The target was a bacterial DUF6036 domain-containing protein.

Target sequence: MKLDKDFQDLLSVFNAHNVRYLVVGGMAFSFHAEPRGTKDADVWIEASRENGRAVYQALAEYGAPIAGIDPDEFLDGKTFFQFGVAPNRVDIMQAIEAVEFSEAWPRRQEGRSADGVSFHVISKEDLIVNKSAVGRLQDLADVERLRDFDD

Starting minibinder: RDIIVDVDFEYDGKETTVEVEIDDDDPDDFDVTYEIEDGILRIRVFNEDNGKKYLIVYKVEDLLKQ

All structures and changes in binding described here were computer predictions, and none was measured at the bench.

G51T/L55Y on the binder sent predicted binding far below that of the starting design, which remained the incumbent. L55, on the binder's fifth strand, had rested against target I69 and F81, its backbone hydrogen-bonded to target F80 and Q82. Tyrosine kept these contacts, but its larger, polar-tipped ring may have fitted the hydrophobic patch poorly. T51 lost glycine's faint contact with target K78, and binder K59 came away from target P65.

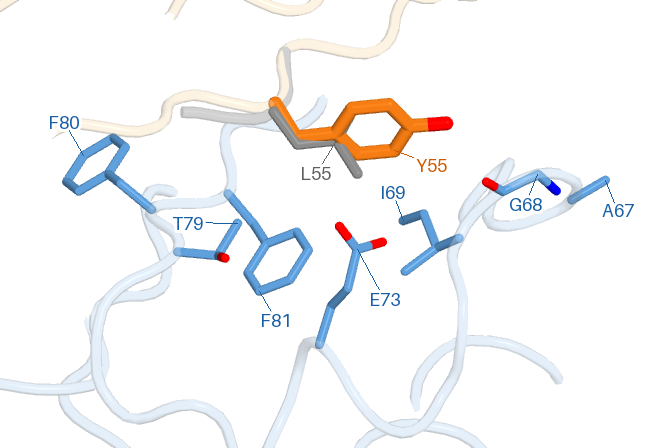
L55Y near target I69, F80 and F81, with the old side chain in gray, the new one in orange and target residues in blue. These views use one predicted model apiece and draw its polar contacts as dashes; some don't hold up in repeat predictions, and the text doesn't count them.

In the D23E/K53R/K59N mutant, the modelled interaction with the target was weakened, and the edits were dropped. Binder E23 kept the salt bridge to target R136, and R53 still lay against target T79. The visible loss was at binder position 59, where lysine had leaned on target P65 and the shorter asparagine found no stable partner.

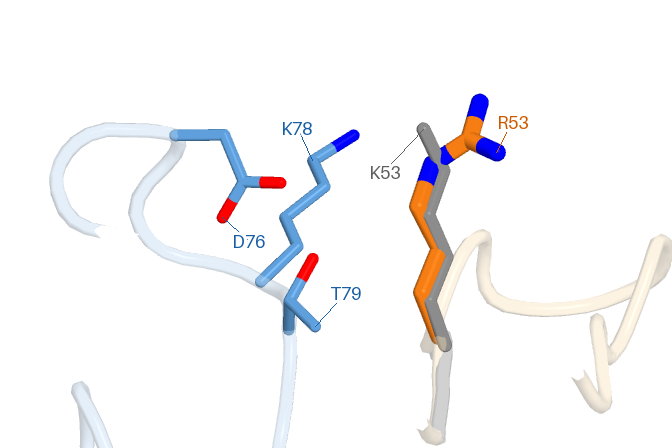
K53R beside target D76, K78 and T79.

Predicted binding after I40V/I56V was about the same, so the incumbent stayed. Each edit trimmed one carbon from a branched hydrophobic side chain. Binder position 40, on the fourth strand, still met target P65, and position 56 still met target Q82, which fitted the unchanged outcome.

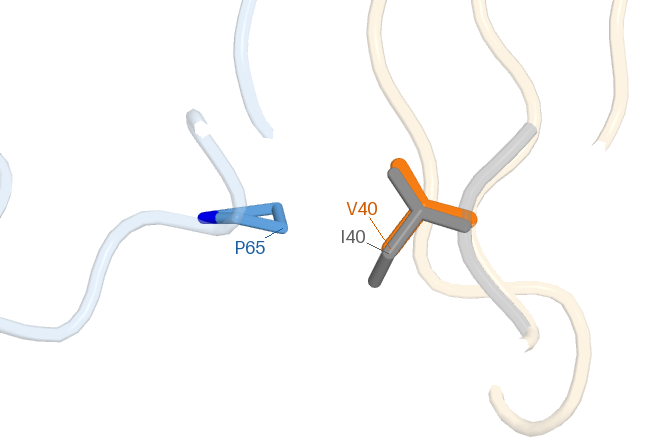
I40V next to target P65.

With R1W/V20H/L55H, the complex was expected to form far less readily, and the mutant was set aside. Binder H20 turned a marginal contact with target Q82 into a hydrogen bond and also reached target R89. H55 added a hydrogen bond to target E73, while W1, like arginine, only grazed target R136. The new bonds may not have repaid the cost of placing a polar ring against target I69 and F81.

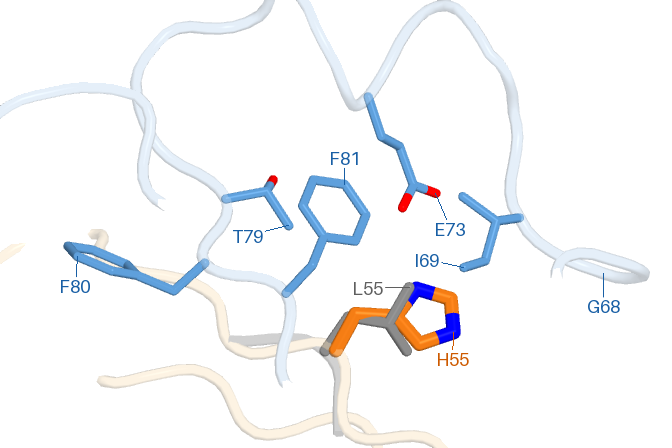
L55H among target I69, E73 and F81.

E37V/R42P on the binder raised predicted binding, and this mutant became the incumbent. Loop position 37 had no lasting target contact either way. On the fourth strand, R42 had hydrogen-bonded to the backbone of target A67 and lain against G68, whereas proline just brushed target I69. Elsewhere, binder E21 traded a backbone hydrogen bond to target Q82 for salt bridges with target K39 and R89, and binder R44 settled against its salt-bridge partner, target E73. The gain may have come from this reseating, though neither edit was tested alone.

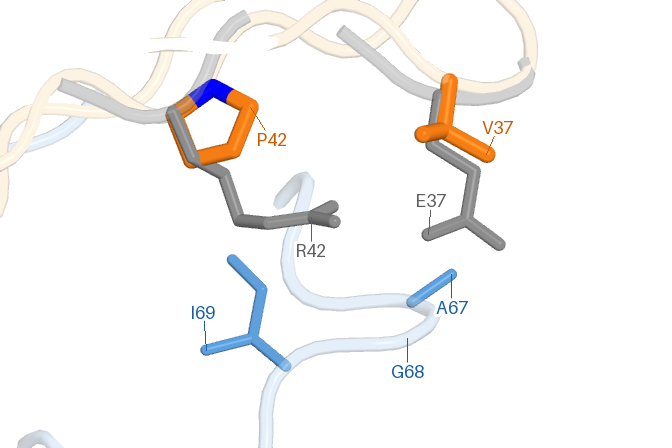
R42P and E37V, shown with target A67, G68 and I69.

In the I40V/K53R/K59H mutant, the computed interaction was greatly weakened, and the edits were not kept. Binder K53 had formed a salt bridge with target D76, which arginine failed to make despite having the same charge. V40 added target A67 to its contact with P65, and H59 stayed against P65. Binder L55 also lost touch with target F74, leaving several possible causes.

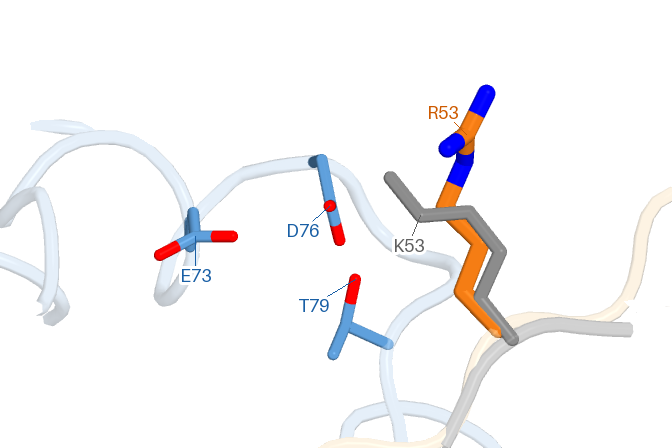
K53R with target E73, D76 and T79.

Modelled binding after D23E/L55Q was much weaker, leaving the incumbent in place. Binder E23 preserved the salt bridge to target R136, but D25 lost its own, and E21 lost those to target K39 and R89. Q55 kept the backbone pairing but touched target I69 and F81 instead of F74 and F81. An amide was probably a poor substitute for leucine beside these nonpolar residues.

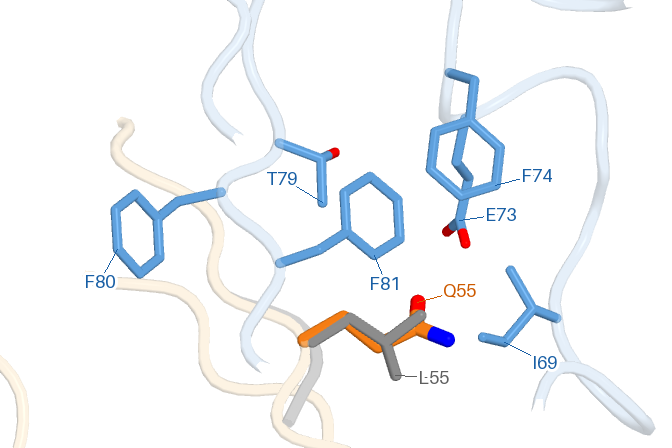
L55Q near target I69, F74 and F81.

Given I40V/K52R/K59H, the binder was predicted to form its complex much less readily, so the incumbent stood. Binder R52 made a salt bridge with target E97 where lysine had had no partner, H59 hydrogen-bonded to the backbone of target G63, and V40 reached target A67. However, the salt bridges from binder E21 to target K39 and binder D25 to target R136 disappeared. The contacts did not readily explain so large a fall.

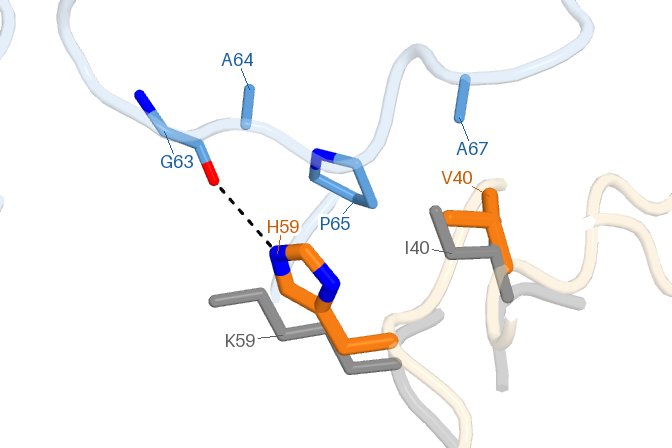
K59H and I40V alongside target G63, P65 and A67.

Y54F/L55I/I56V on the binder put predicted binding well below the incumbent's, and the mutant was discarded. F54 still lay against target F80, and V56 against target Q82. Isoleucine, which branches closer to the backbone than leucine, gave up target F74 for I69 and T79, while binder K53 switched its salt bridge from target D76 to E73. This suggested that shape mattered at position 55 as well as hydrophobicity.

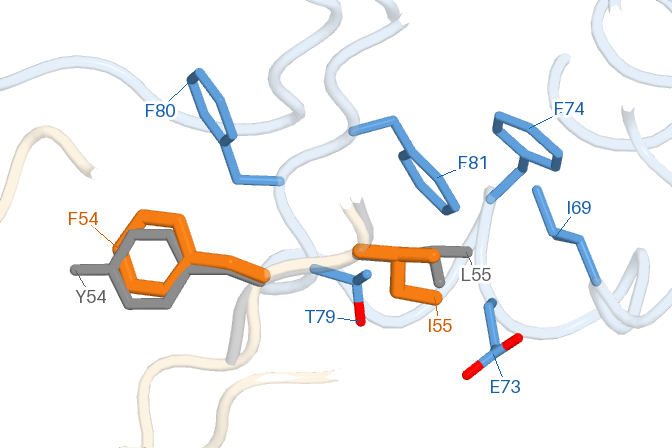
L55I and Y54F with target I69, F74, T79 and F80.

In the R1M/R44Q/I56M mutant, the predicted interaction was sharply weakened, and the incumbent was retained. Binder M1 remained peripheral and M56 still touched target Q82. Neutral Q44, however, lost both the salt bridge and the close packing that arginine had had with target E73. That was the likeliest cause, although binder K53 also let go of target D76, and L55 of target F74.

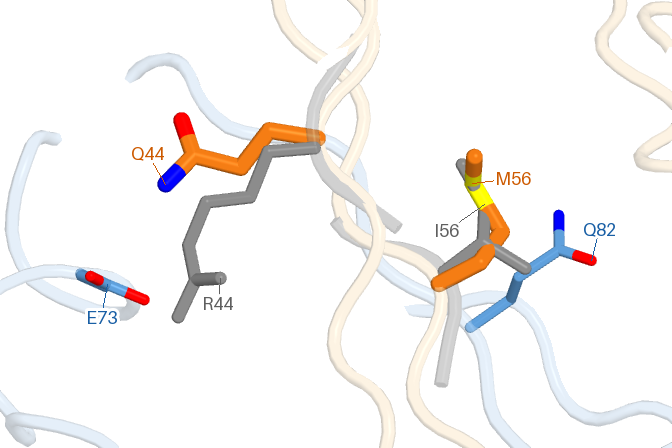
I56M and R44Q with target Q82 and E73.

Computed binding after E21K/L55M/D62T was far weaker, and none of the edits was carried forward. Reversing the charge at binder position 21, on the second strand, removed the salt bridges to target K39 and R89 and put a positive group near R89, where repulsion was likely. Flexible M55 touched target I69, E73 and F81 but missed F74. On the binder's helix, T62 lost aspartate's slight contact with target V85.

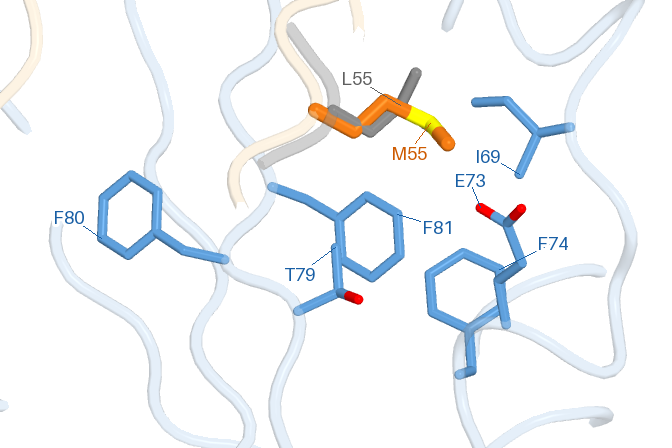
L55M among target I69, E73, F74 and F81.

With R44L/L55N/Y58F, the modelled complex formed far less readily, so the incumbent was unchanged. Binder L44 had no charge to offer target E73 and lost contact with it. N55 hydrogen-bonded to E73 instead but left target F74, while F58 stayed against target V85 as tyrosine had. The mutant thus gave up both an ion pair and a hydrophobic contact, and either could have contributed.

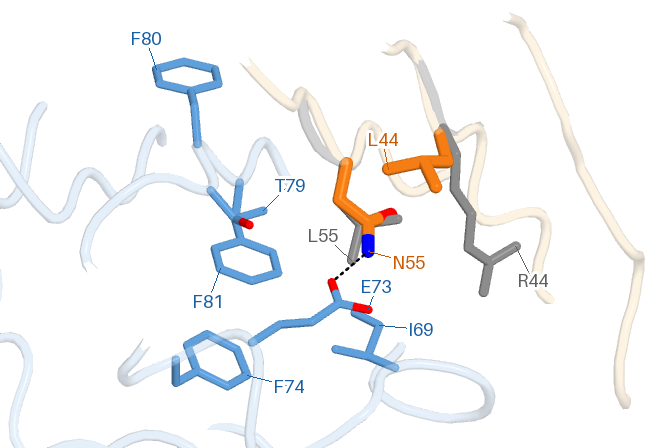
L55N and R44L near target E73, F74 and F81.

K52R/V57A/K59H on the binder improved predicted binding, and this mutant took over as the incumbent. Binder R52 had no stable partner, and H59 again hydrogen-bonded to the backbone of target G63 while resting on P65. A57 kept valine's contacts with target P65 and F81 but released I69, which binder P42 and L55 now engaged. The much poorer I40V/K52R/K59H had come from the same parent, so the difference lay in shrinking position 57, keeping I40, or both. Alanine may have let its neighbours sit closer to the target.

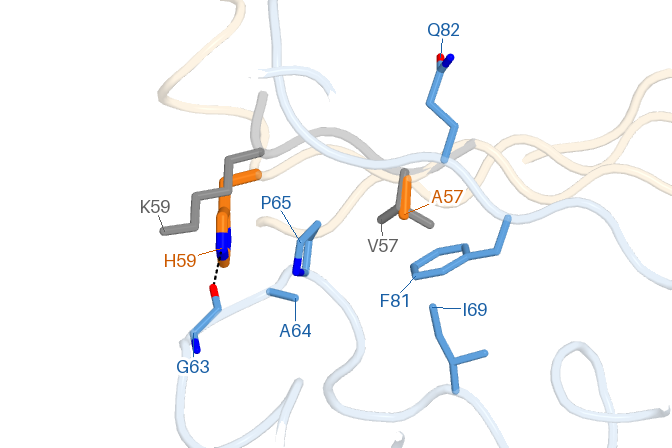
V57A and K59H with target G63, P65, I69 and F81.

In the D23E/Y34H mutant, the predicted interaction was roughly preserved, and the incumbent held. The longer binder E23 lay along target R136 as well as pairing with its charge, but binder E21 lost its salt bridge to target R89. Loop position 34 had no consistent target contact before or after. Either acid appeared acceptable opposite R136.

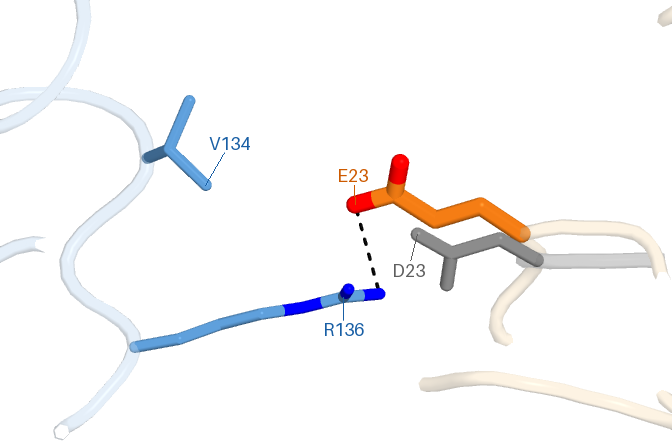
D23E beside target V134 and R136.

Predicted binding after R1G/I56V was weaker, and the edits were left behind. The local contacts did not explain this: binder position 1 still only skimmed target R136, and V56 still met target Q82. Elsewhere, binder K53 slipped off target T79 and L55 off target F74, while V37 reached target A67 and G68, hinting at a shifted pose.

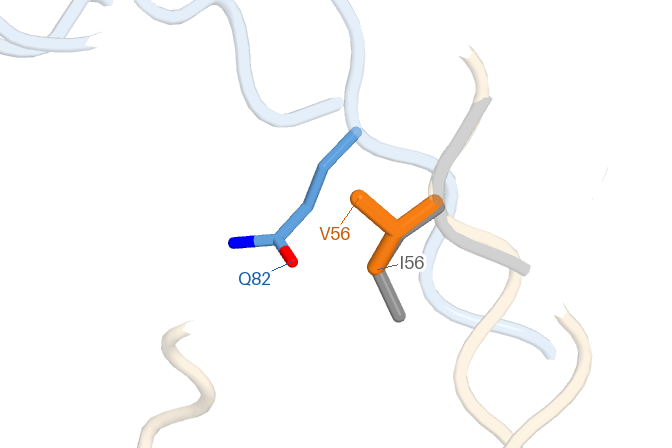
I56V next to target Q82.

Once the binder carried E21Q/L55I/A57E, its complex was expected to form much less readily, and the incumbent stayed. Neutral Q21 lost the salt bridge to target R89, and I55 again exchanged target F74 for T79. E57 left target F81 and brought a carboxylate up against target P65 and I69, a poor setting for a charge. Binder P42 lost I69 too, consistent with crowding by the larger side chain.

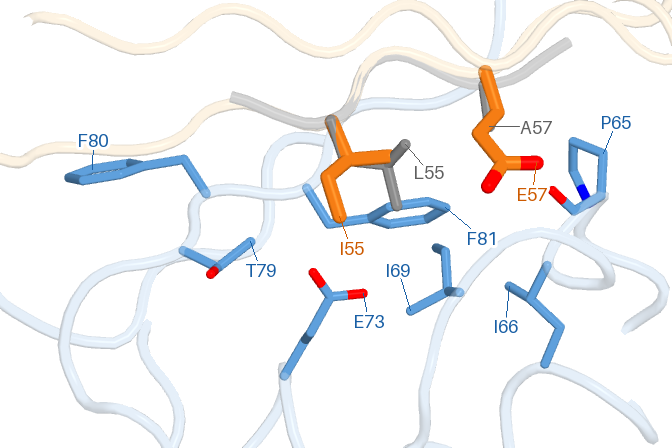
L55I and A57E among target P65, I69, T79 and F81.

R44A/Y58K on the binder cut predicted binding steeply, and the mutant was not adopted. It could not be placed reliably on the target, so its contacts were unknown. The edits removed the arginine that had paired with target E73 and replaced the ring that had covered target V85 with a charged chain. Either change could have unsettled the complex.

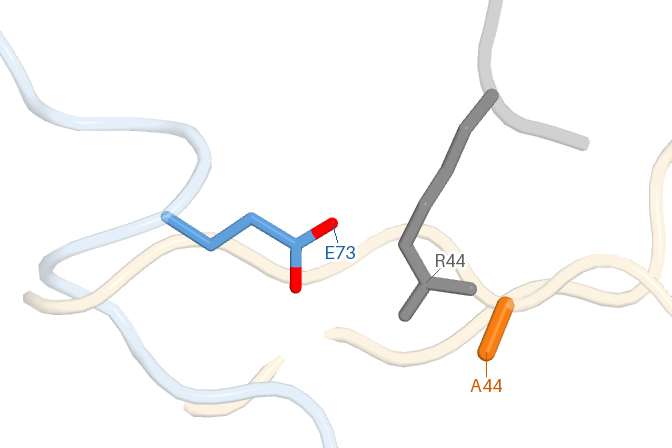
R44A and target E73, with the mutant overlaid on the incumbent's pose.

In the P42Q/K53E/L55F mutant, the modelled interaction was greatly weakened, and the incumbent remained. Binder Q42 lost proline's contact with target I69 and only skirted A67 and G68. E53 lost target T79 and the salt bridge to target D76, whose charge it now shared. Bulkier F55 reached target F83 instead of F74, and binder H59 lost its hydrogen bond to target G63.

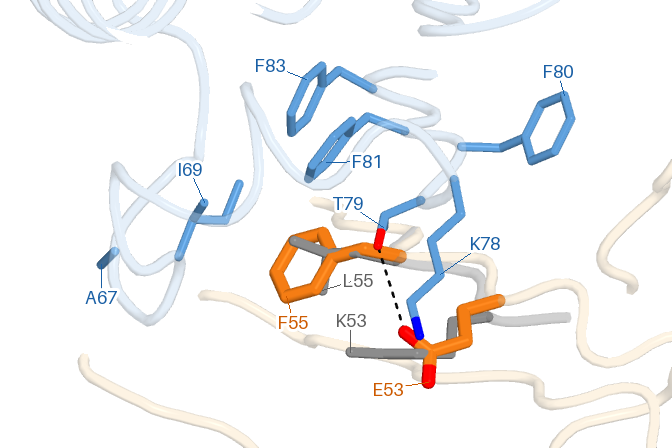
L55F and K53E with target I69, T79, F81 and F83.

The best design overall carried E37V/R42P/K52R/V57A/K59H. It was predicted to bind better than the starting design, with a confidently modelled interface.

Final minibinder: RDIIVDVDFEYDGKETTVEVEIDDDDPDDFDVTYEIVDGILPIRVFNEDNGRKYLIAYHVEDLLKQ

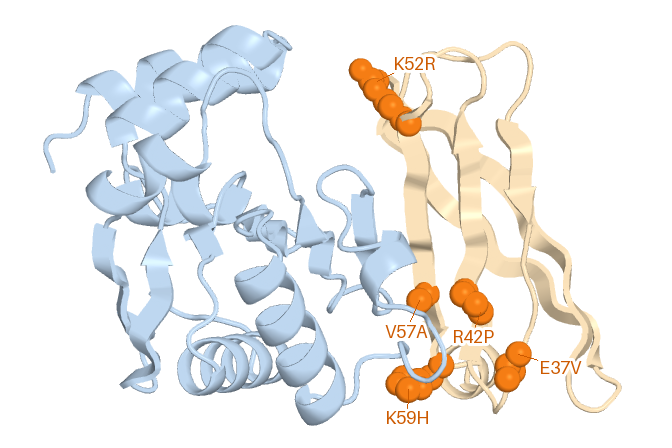
The whole final complex, with the target in pale blue, the binder in pale orange and the side chains that differ from the start as orange spheres.

The predictions favored a binder strand that paired with the target's strand, through backbone hydrogen bonds from binder positions 53, 55 and 57 to target F80 and Q82. These bonds persisted in many poor mutants, so side-chain fit appeared to matter too. The clearest preference was leucine at binder position 55, against target I69, F74 and F81. Every mutant with an aromatic, polar or differently shaped aliphatic residue there fared far worse, though each also carried other edits.

Around that leucine, the favored arrangement had a small nonpolar residue at binder position 57, P42 against target I69, I40 against target P65 and A67, and H59 reaching the backbone of target G63. Binder Y54, I56 and Y58 covered target F80, Q82 and V85. Complementary charges completed the interface: binder R44 for target E73, K53 for target D76, E21 for target R89, and either acid at position 23 for target R136.

The predictions argued against replacing L55, removing or reversing the charges at binder positions 21, 44 and 53, swapping K53 for arginine, or introducing a charge at 57 or 58. New polar contacts did not rescue mutants that disturbed the hydrophobic centre.